Side-chain swaps in a minibinder against Sphingomonas FliS

A tryptophan on a helix near the C-terminus marks the binding site on the target, the flagellar protein FliS from Sphingomonas. The rest of the site includes leucines, isoleucines and charged residues on helices and a connecting loop.

Target sequence: MYAARKTYQTLSVASRIEAAGPHELVAILYEELLRALDVTRAALLQGKPEALRQGRERASSILIALEASLDFERGGTLAPSLGRIYRSMQKELAAFGNEPRAERLEAVRKGVGDLLGAWVQIAVRQAA

The starting design is a three-helix minibinder of 63 residues: DDELVEAALLFLAVVLRWLREFDGDGDDDEEEEALRRLRREIESGKVSPSGLVFAFARSASSR

Structure prediction before any mutation:
Amino acid sequence: MYAARKTYQTLSVASRIEAAGPHELVAILYEELLRALDVTRAALLQGKPEALRQGRERASSILIALEASLDFERGGTLAPSLGRIYRSMQKELAAFGNEPRAERLEAVRKGVGDLLGAWVQIAVRQAA
Amino acid sequence: DDELVEAALLFLAVVLRWLREFDGDGDDDEEEEALRRLRREIESGKVSPSGLVFAFARSASSR
């Protein structure tokens, strides 16, 4: 029985990524980015500088991976725009590292949430 | 498939709106042109809606 693939919620992120198709991979990365941003915000509010640094670095690493994954040959007009937004979010997180304000994190988080919401709409249409 | 095309256009619109928020660049005319271009690319067969995943076959970017 290969039921382990049905328990994505209990698997490590690396295992879920290995099992995922391309659309699911992006969704997983967006979800992990949201989690990293939430961890970073909690660390800021709790005054925990090491956790703050680690959370920001994880969020930046996920954005770098998203940017590196773009296929400009197949993505048409959308791929350059995605590259720009991922880069802009990386810049915002770097600015946050220099001047930690919750509103910088909240702007990035809302942007990622909106992207994920729109991305999920594509999956629903494809499944229909 | 028109529903899938509209979902792809919605996604691009979200991207462009947030680019304006973060970069301060762009306007409604640039957004409309980008959306028209993507629609033409999909309708002409240059871009499949599934290609919006942008080939997360990332074997070549193993940095």
């Amino acid at each position: 029985m290969y039921a382990a693939r049905k328990t994505y919620q209990t698997l490590s992120v690396a295992s879920r990524i290995e099992a995922a198709g391309p659309h699911e991979l992006v969704a997983i990365l967006y979800e992990e980015l949201l989690r990293a941003l939430d961890v970073t915000r909690a660390a800021l509010l709790q005054g925990k500088p090491e956790a703050l640094r680690q959370g920001r670095e994880r969020a930046s690493s996920i954005l770098i991976a998203l940017e590196a994954s773009l296929d400009f040959e197949r993505g048409g007009t959308l791929a350059p725009s995605l590259g720009r937004i991922y880069r802009s979010m990386q810049k915002e997180l770097a600015a946050f590292g220099n001047e930690p304000r919750a509103e910088r994190l909240e702007a990035v988080r809302k942007g990622v949430g909106d992207l994920l919401g729109a991305w999920v709409q594509i999956a629903v249409r494809q499944a229909a | 498939d028109d529903e899938l095309v509209e979902a792809a256009l919605l996604f691009l619109a979200v991207v462009l709106r947030w680019l304006r928020e973060f970069d301060g660049d762009g306007d409604d005319d640039e957004e409309e042109e980008a959306l028209r271009r993507l629609r033409r690319e999909i309708e002409s067969g240059k871009v499949s809606p599934s290609g919006l995943v942008f080939a997360f076959a990332r074997s070549a970017s193993s940095r």

All structures and binding effects described here come from computation, and none has been measured. Each trial makes one or more swaps in the parent, meaning the best design so far. Swaps always refer to binder residues.

In trial 1, once D25E is introduced, the design is predicted to bind neither more tightly nor more weakly. Binder D25 lies in a loop and only grazes target R84, and the longer glutamate finds no lasting partner. The starting design remains the parent.

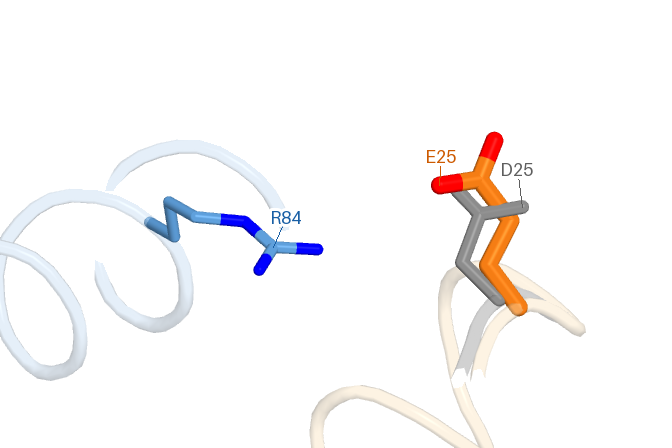
D25E near target R84, with the old side chain in gray, the new one in orange and the target in blue. Throughout, dashed lines are the polar contacts of just the one model drawn; a bond that most other predictions lack is treated as absent in the text.

Trial 2 combines A7F, V14H and S50N, which together are predicted to be highly unfavorable for binding. On binder helix 1, A7 rests against target I122 and V14 against target D114 and L115, while S50 on helix 3 brushes target Q126. The variant cannot be placed reliably on the target. Crowding by phenylalanine or burial of a polar histidine could be responsible, but the swaps are not tested separately.

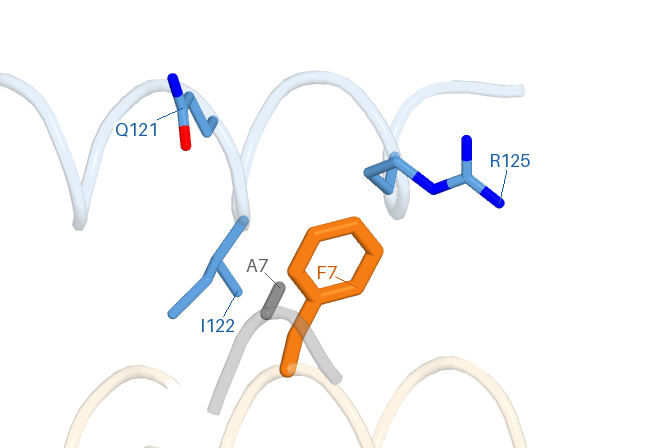
A7F with target Q121, I122 and R125.

In trial 3, modelled binding strength for the A8V, D23L and A55N variant seems lower than for the parent. V8 gains contact with target I122, but leucine cannot reproduce the salt bridge from binder D23 to target R84 or its hydrogen bond to target S88. N55 gives up the close fit of alanine against target D71 and R74, and binder W18 loses its hydrogen bond to target D114. These losses plausibly outweigh the added packing.

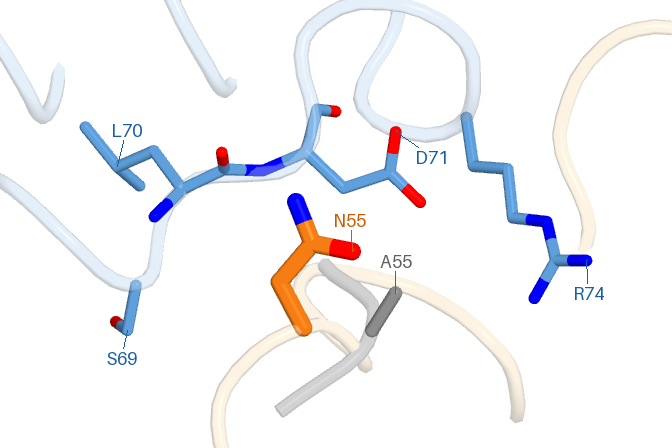
A55N with target S69, L70, D71 and R74.

The V15A, F54Y and R58S variant of trial 4 is expected to show much weaker binding than the parent. In the parent, V15 sits against target S81 and I85, the F54 backbone hydrogen-bonds to that of target D71, and R58 skims target S69. No dependable pose emerges for the variant, so lost nonpolar bulk at position 15 is only one possible cause.

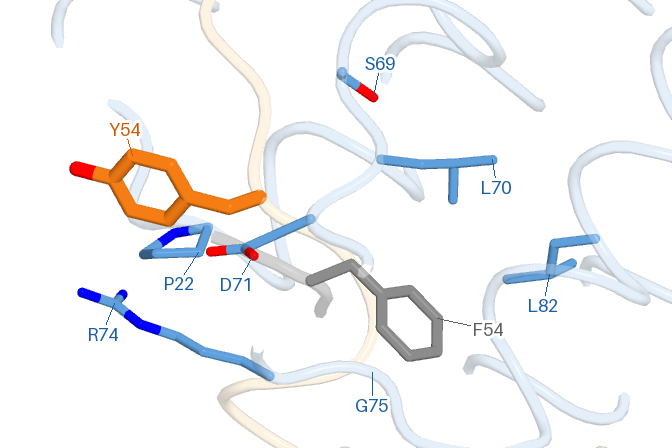
F54Y, with the variant laid onto the parent's pose, near target P22, D71 and R74.

Given G51D and F54E in trial 5, the variant is expected to fall short of the parent in binding the target. Neither new carboxylate on binder helix 3 keeps a partner, and the backbone hydrogen bond from position 54 to target D71 disappears. Binder E41 also loses its bond to the backbone of target T77, although E31 gains a salt bridge with target R84. Neither swap can be blamed alone.

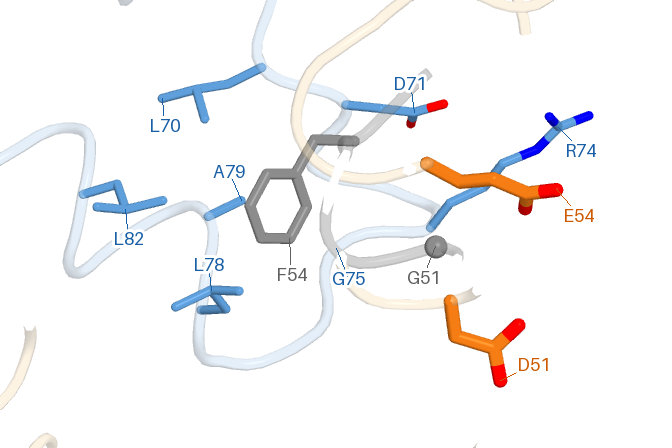
F54E and G51D with target L70, D71, R74 and G75.

In trial 6, once A34V and L38K are introduced, the design becomes a far weaker binder in the prediction. Both positions lie on binder helix 2 and lightly touch target T77 in the parent. The variant has no trustworthy placement. A lysine charge close to the nonpolar target L78 may be costly, as may a branched valine within the helix.

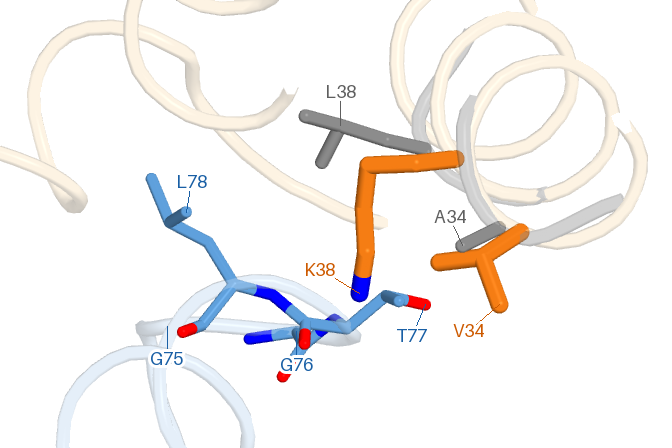
L38K and A34V, with the variant laid onto the parent's pose, near target G75, G76, T77 and L78.

V15S, alone in trial 7, is computed to be very unfavorable for binding. The valine on binder helix 1 lies against target S81 and I85, and with serine the complex no longer takes a well-defined pose. Because serine is both smaller and polar, this isolated swap suggests that the position needs a hydrophobic side chain to cover the target helix.

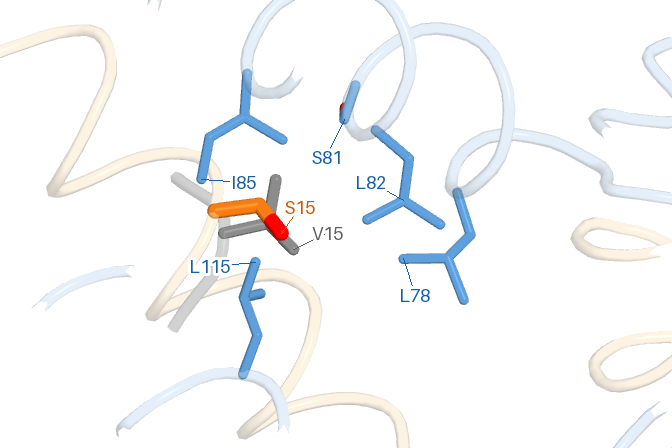
V15S with target L78, S81, L82, I85 and L115.

In trial 8, predicted binding strength for the G26E, P49V and F56L variant seems level with the parent. Binder F56 contacts target V26, whereas L56 reaches target L70, L78, A79, L82 and W119 and makes a backbone hydrogen bond to S69. In the binder loop, E26 gains a salt bridge with target R84, while position 49 stays peripheral. The contacts do not explain why these additions bring no benefit, and the swaps are not kept.

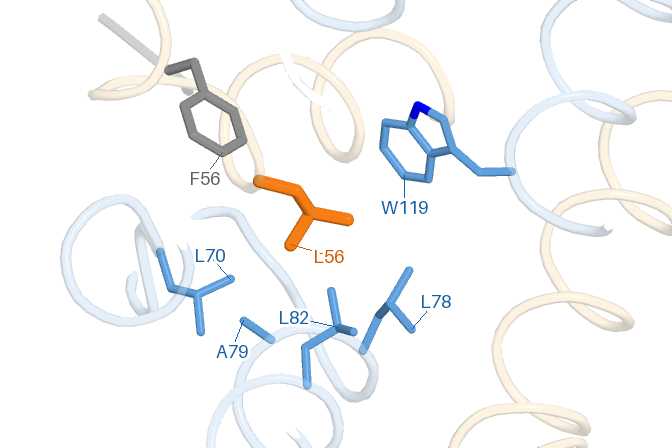
F56L, with the old binder laid onto the new pose, among target L70, L78, A79, L82 and W119.

The V15Y, W18N and D23H variant of trial 9 is predicted to show far weaker binding than the parent. All three swaps alter the contact face of binder helix 1, where W18 covers target K110 and G111 and hydrogen-bonds to D114. The variant's pose is uncertain. Tyrosine may overfill the space beside target I85, asparagine lacks the broad indole surface, and histidine lacks the negative charge that pairs with target R84.

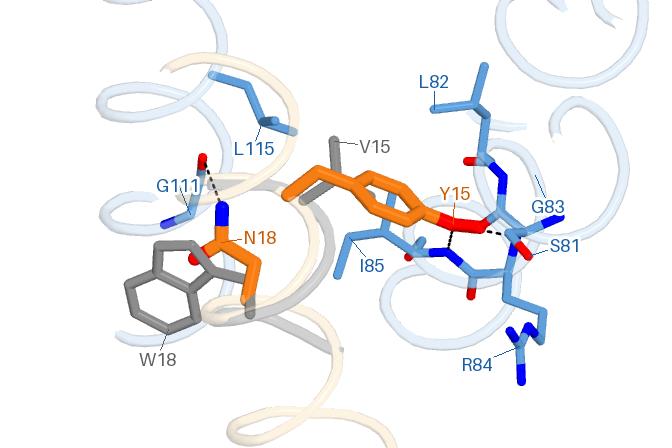
V15Y and W18N with target S81, I85, G111 and L115.

Given V53I in trial 10, the variant is expected to bind the target less well than the parent. V53 on binder helix 3 nestles among target P22, H23 and W119, and the isoleucine variant cannot be positioned with confidence. An extra methyl group may be hard to accommodate as helix 3 sits in this parent.

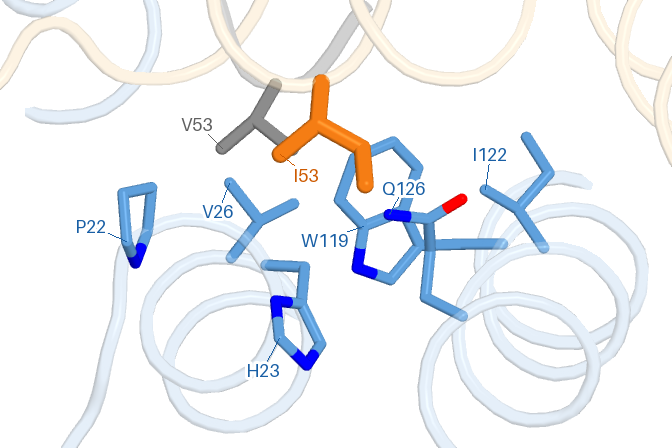
V53I with target P22, H23, V26 and W119.

In trial 11, once A8L, L52A and F56V are introduced, the design is predicted to become a tighter binder. L8 extends from binder helix 1 onto target I122, which alanine scarcely reaches, while A52 largely withdraws from target L78. V56 keeps the contact with target V26 and adds L82, W119 and a backbone hydrogen bond to S69. Binder A55 also pairs its backbone with that of target D71. Smaller side chains may let helix 3 settle differently, though no single swap can be credited. This variant becomes the parent.

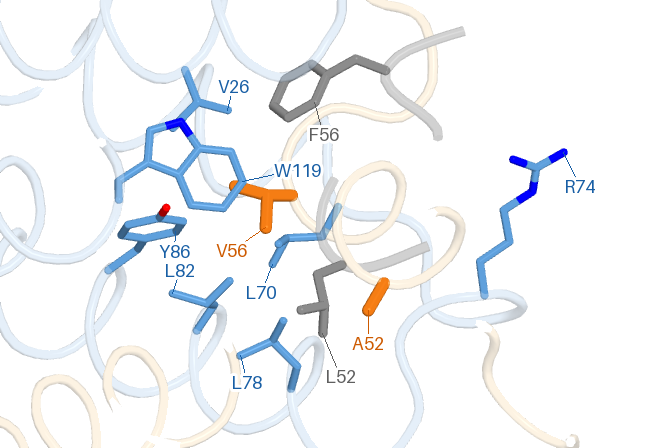
F56V and L52A, with the old binder laid onto the new pose, near target V26, L78, L82 and W119.

F54E, alone in trial 12, is predicted to be favorable for binding. In this parent F54 leans on target P22 and R74, and glutamate forms a salt bridge with that arginine. Binder E3 also gains a salt bridge with target R125. Complementary charge is the likely benefit. The same swap finds no partner in trial 5, where G51D accompanies it and the parent differs, so its value appears to depend on context. F54E is carried forward.

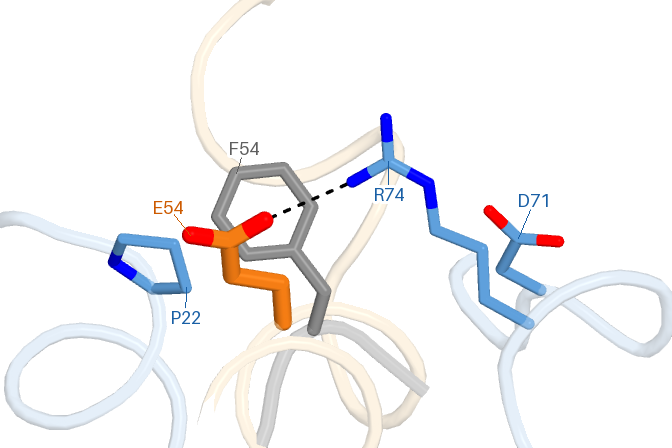
F54E with target P22, D71 and R74.

In trial 13, computed binding strength for the L8A, W18V and R58F variant seems far lower than for the parent. A8 releases target I122, and V18 touches target I85 and G111 but loses K110 and the hydrogen bond to D114. F58 trades a backbone hydrogen bond with target S69 for packing that includes target L25, L29 and L66. That new hydrophobic contact apparently cannot offset the combined losses.

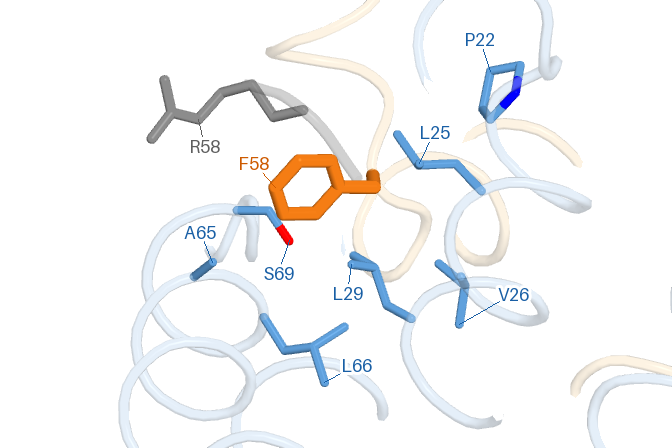
R58F, with the old binder laid onto the new pose, near target L25, L29, A65, L66 and S69.

The L12A, V15A and A34E variant of trial 14 is expected to show much weaker binding than the parent. Binder L12 covers target L78, and V15 fits among target S81, L82, I85 and L115, but the alanines retain only glancing contacts. E34 merely brushes target T77 and S81, and binder E41 loses a hydrogen bond to T77. An underfilled hydrophobic interface is a reasonable inference, consistent with V15S.

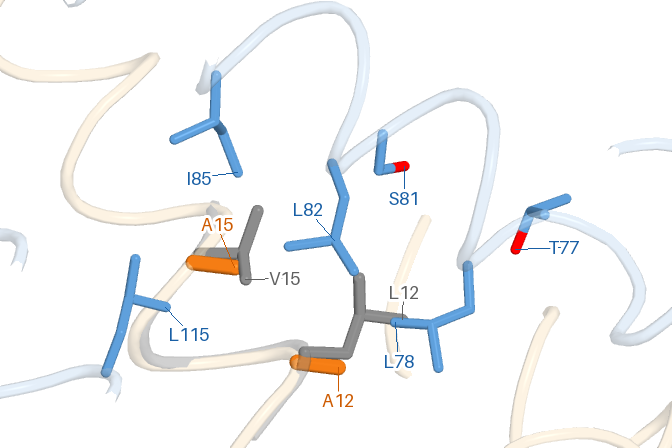
V15A and L12A with target L78, S81, L82, I85 and L115.

Given L38F and A60F in trial 15, the variant is expected to surpass the parent in binding the target. On binder helix 2, F38 lies firmly against target T77 and L78, which leucine only grazes. In the binder's C-terminal tail, F60 meets target L25 and S69, whereas alanine has no lasting contact. Both rings seem to extend the buried surface at the edges of the site, and the pair is carried forward.

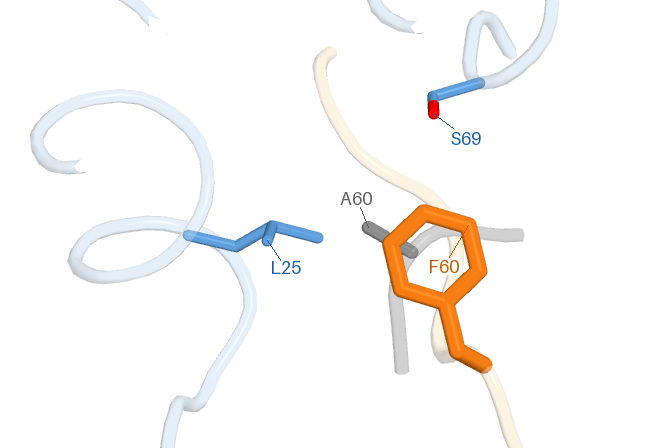
A60F, with the old binder laid onto the new pose, beside target L25 and S69.

In trial 16, once L12A and D25E are introduced, the modelled design becomes a weaker binder. A12 almost loses target L78, and packing also lapses between binder L8, V15 and F22 and target I122, L115 and I85, respectively. Binder position 25 remains unengaged. Since D25E alone is neutral in trial 1, the shortened leucine is the likelier cause.

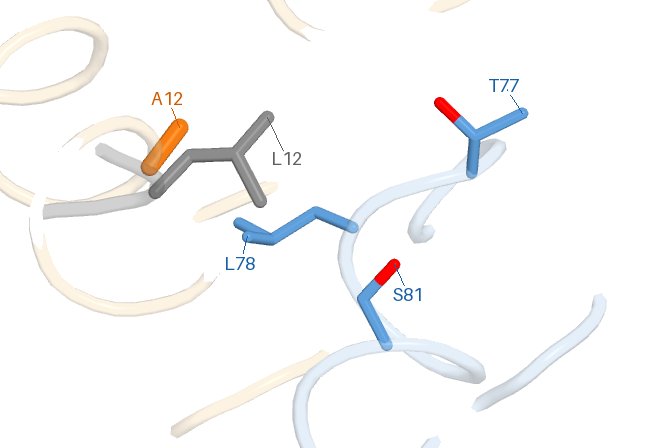
L12A with target T77, L78 and S81.

F38L and G51D, combined in trial 17, are predicted to be strongly unfavorable for binding. Returning to leucine gives up the close packing against target T77 and L78. D51 forms a salt bridge with target R74, which glycine hardly touches, yet this does not rescue the variant. The result fits a useful role for binder F38, but G51D appears in both this trial and trial 5 and may carry its own cost.

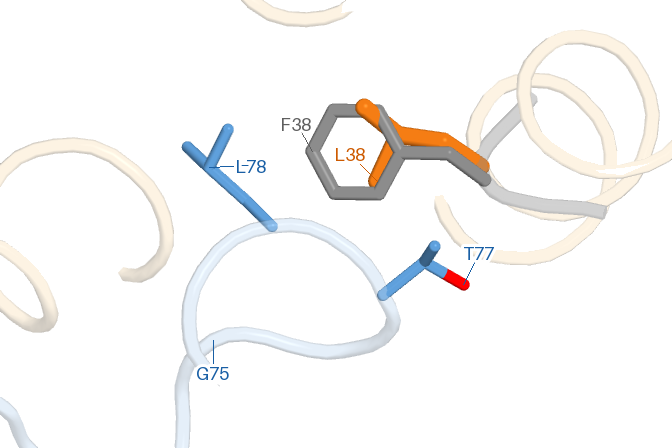
F38L with target G75, T77 and L78.

In trial 18, predicted binding strength for the D25E and V53I variant seems level with the parent, which is retained. E25 again has no steady partner. Binder V53 now contacts target W119 and Q126, and isoleucine keeps both while adding I122. The position is no longer pressed against target P22 and H23, which may explain why the larger residue is tolerated here but not in trial 10.

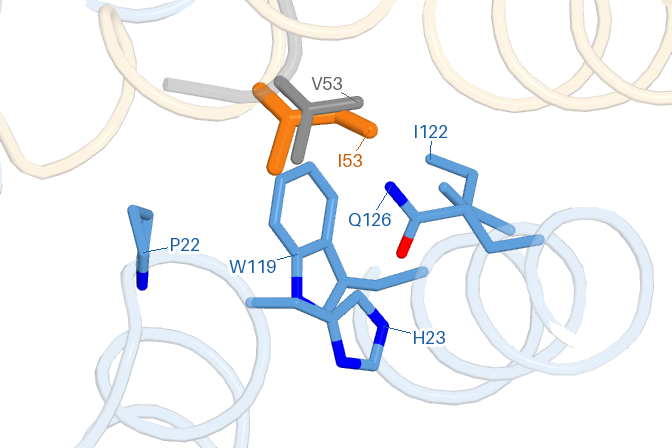
V53I with target P22, H23, W119, I122 and Q126.

The F22V, G26L and S59G variant of trial 19 is expected to show binding on par with the parent. F22 on binder helix 1 spans target I85, S88, M89, E92, A107 and V108, and valine holds none of them. Binder W18 also loses its hydrogen bond to target D114. In return, G59 pairs its backbone with that of target S69, and binder D25 forms a salt bridge with target R84, which L26 only skims. These gains may compensate, although the contacts do not fully explain the tolerance. The swaps are not kept.

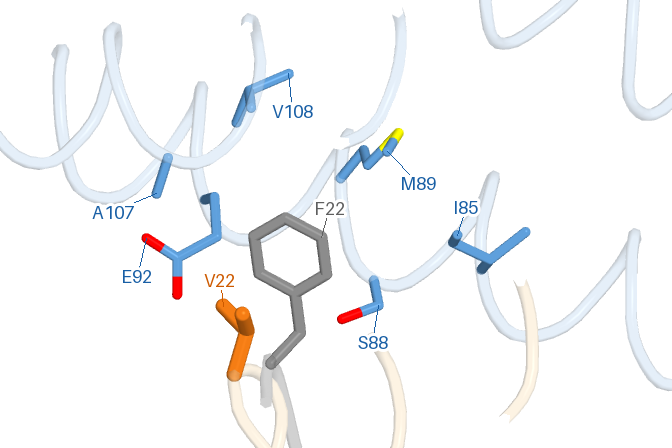
F22V with target I85, S88, M89, E92, A107 and V108.

The best design overall is the variant from trial 15, which carries A8L, L38F, L52A, F54E, F56V and A60F. It is predicted to bind far better than the starting design, and its interface is modelled with confidence.

Final sequence: DDELVEALLLFLAVVLRWLREFDGDGDDDEEEEALRRFRREIESGKVSPSGAVEAVARSFSSR

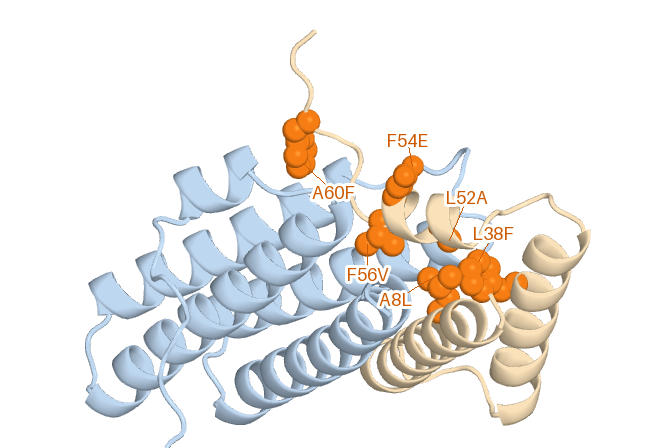
The whole final complex, with the target in pale blue, the binder in pale orange and the side chains that differ from the start as orange spheres.

Against this target, the predictions favor a continuous hydrophobic face on binder helix 1, with leucines at positions 8 and 12 for target I122 and L78 and a valine at 15 between target L82, I85 and L115. Every variant that replaces V15 fares far worse. Binder F11 reaches target W119 and its neighbors and looks central, although it is never swapped. W18 is worth keeping opposite target G111 and D114, on evidence from combined swaps only, whereas F22 proves replaceable in one combination despite its broad contacts.

Elsewhere, the predictions favor aromatic rings at binder positions 38 and 60, facing target L78 and L25, and a glutamate at 54 to pair with target R74. The compact A52 and V56 belong to the preferred arrangement, in which the binder backbone hydrogen-bonds to target S69 and D71. The changes to avoid are small or polar residues in the hydrophobic face of helix 1 and, more tentatively, lysine at 38, aspartate at 51 and loss of the D23 carboxylate near target R84 and S88.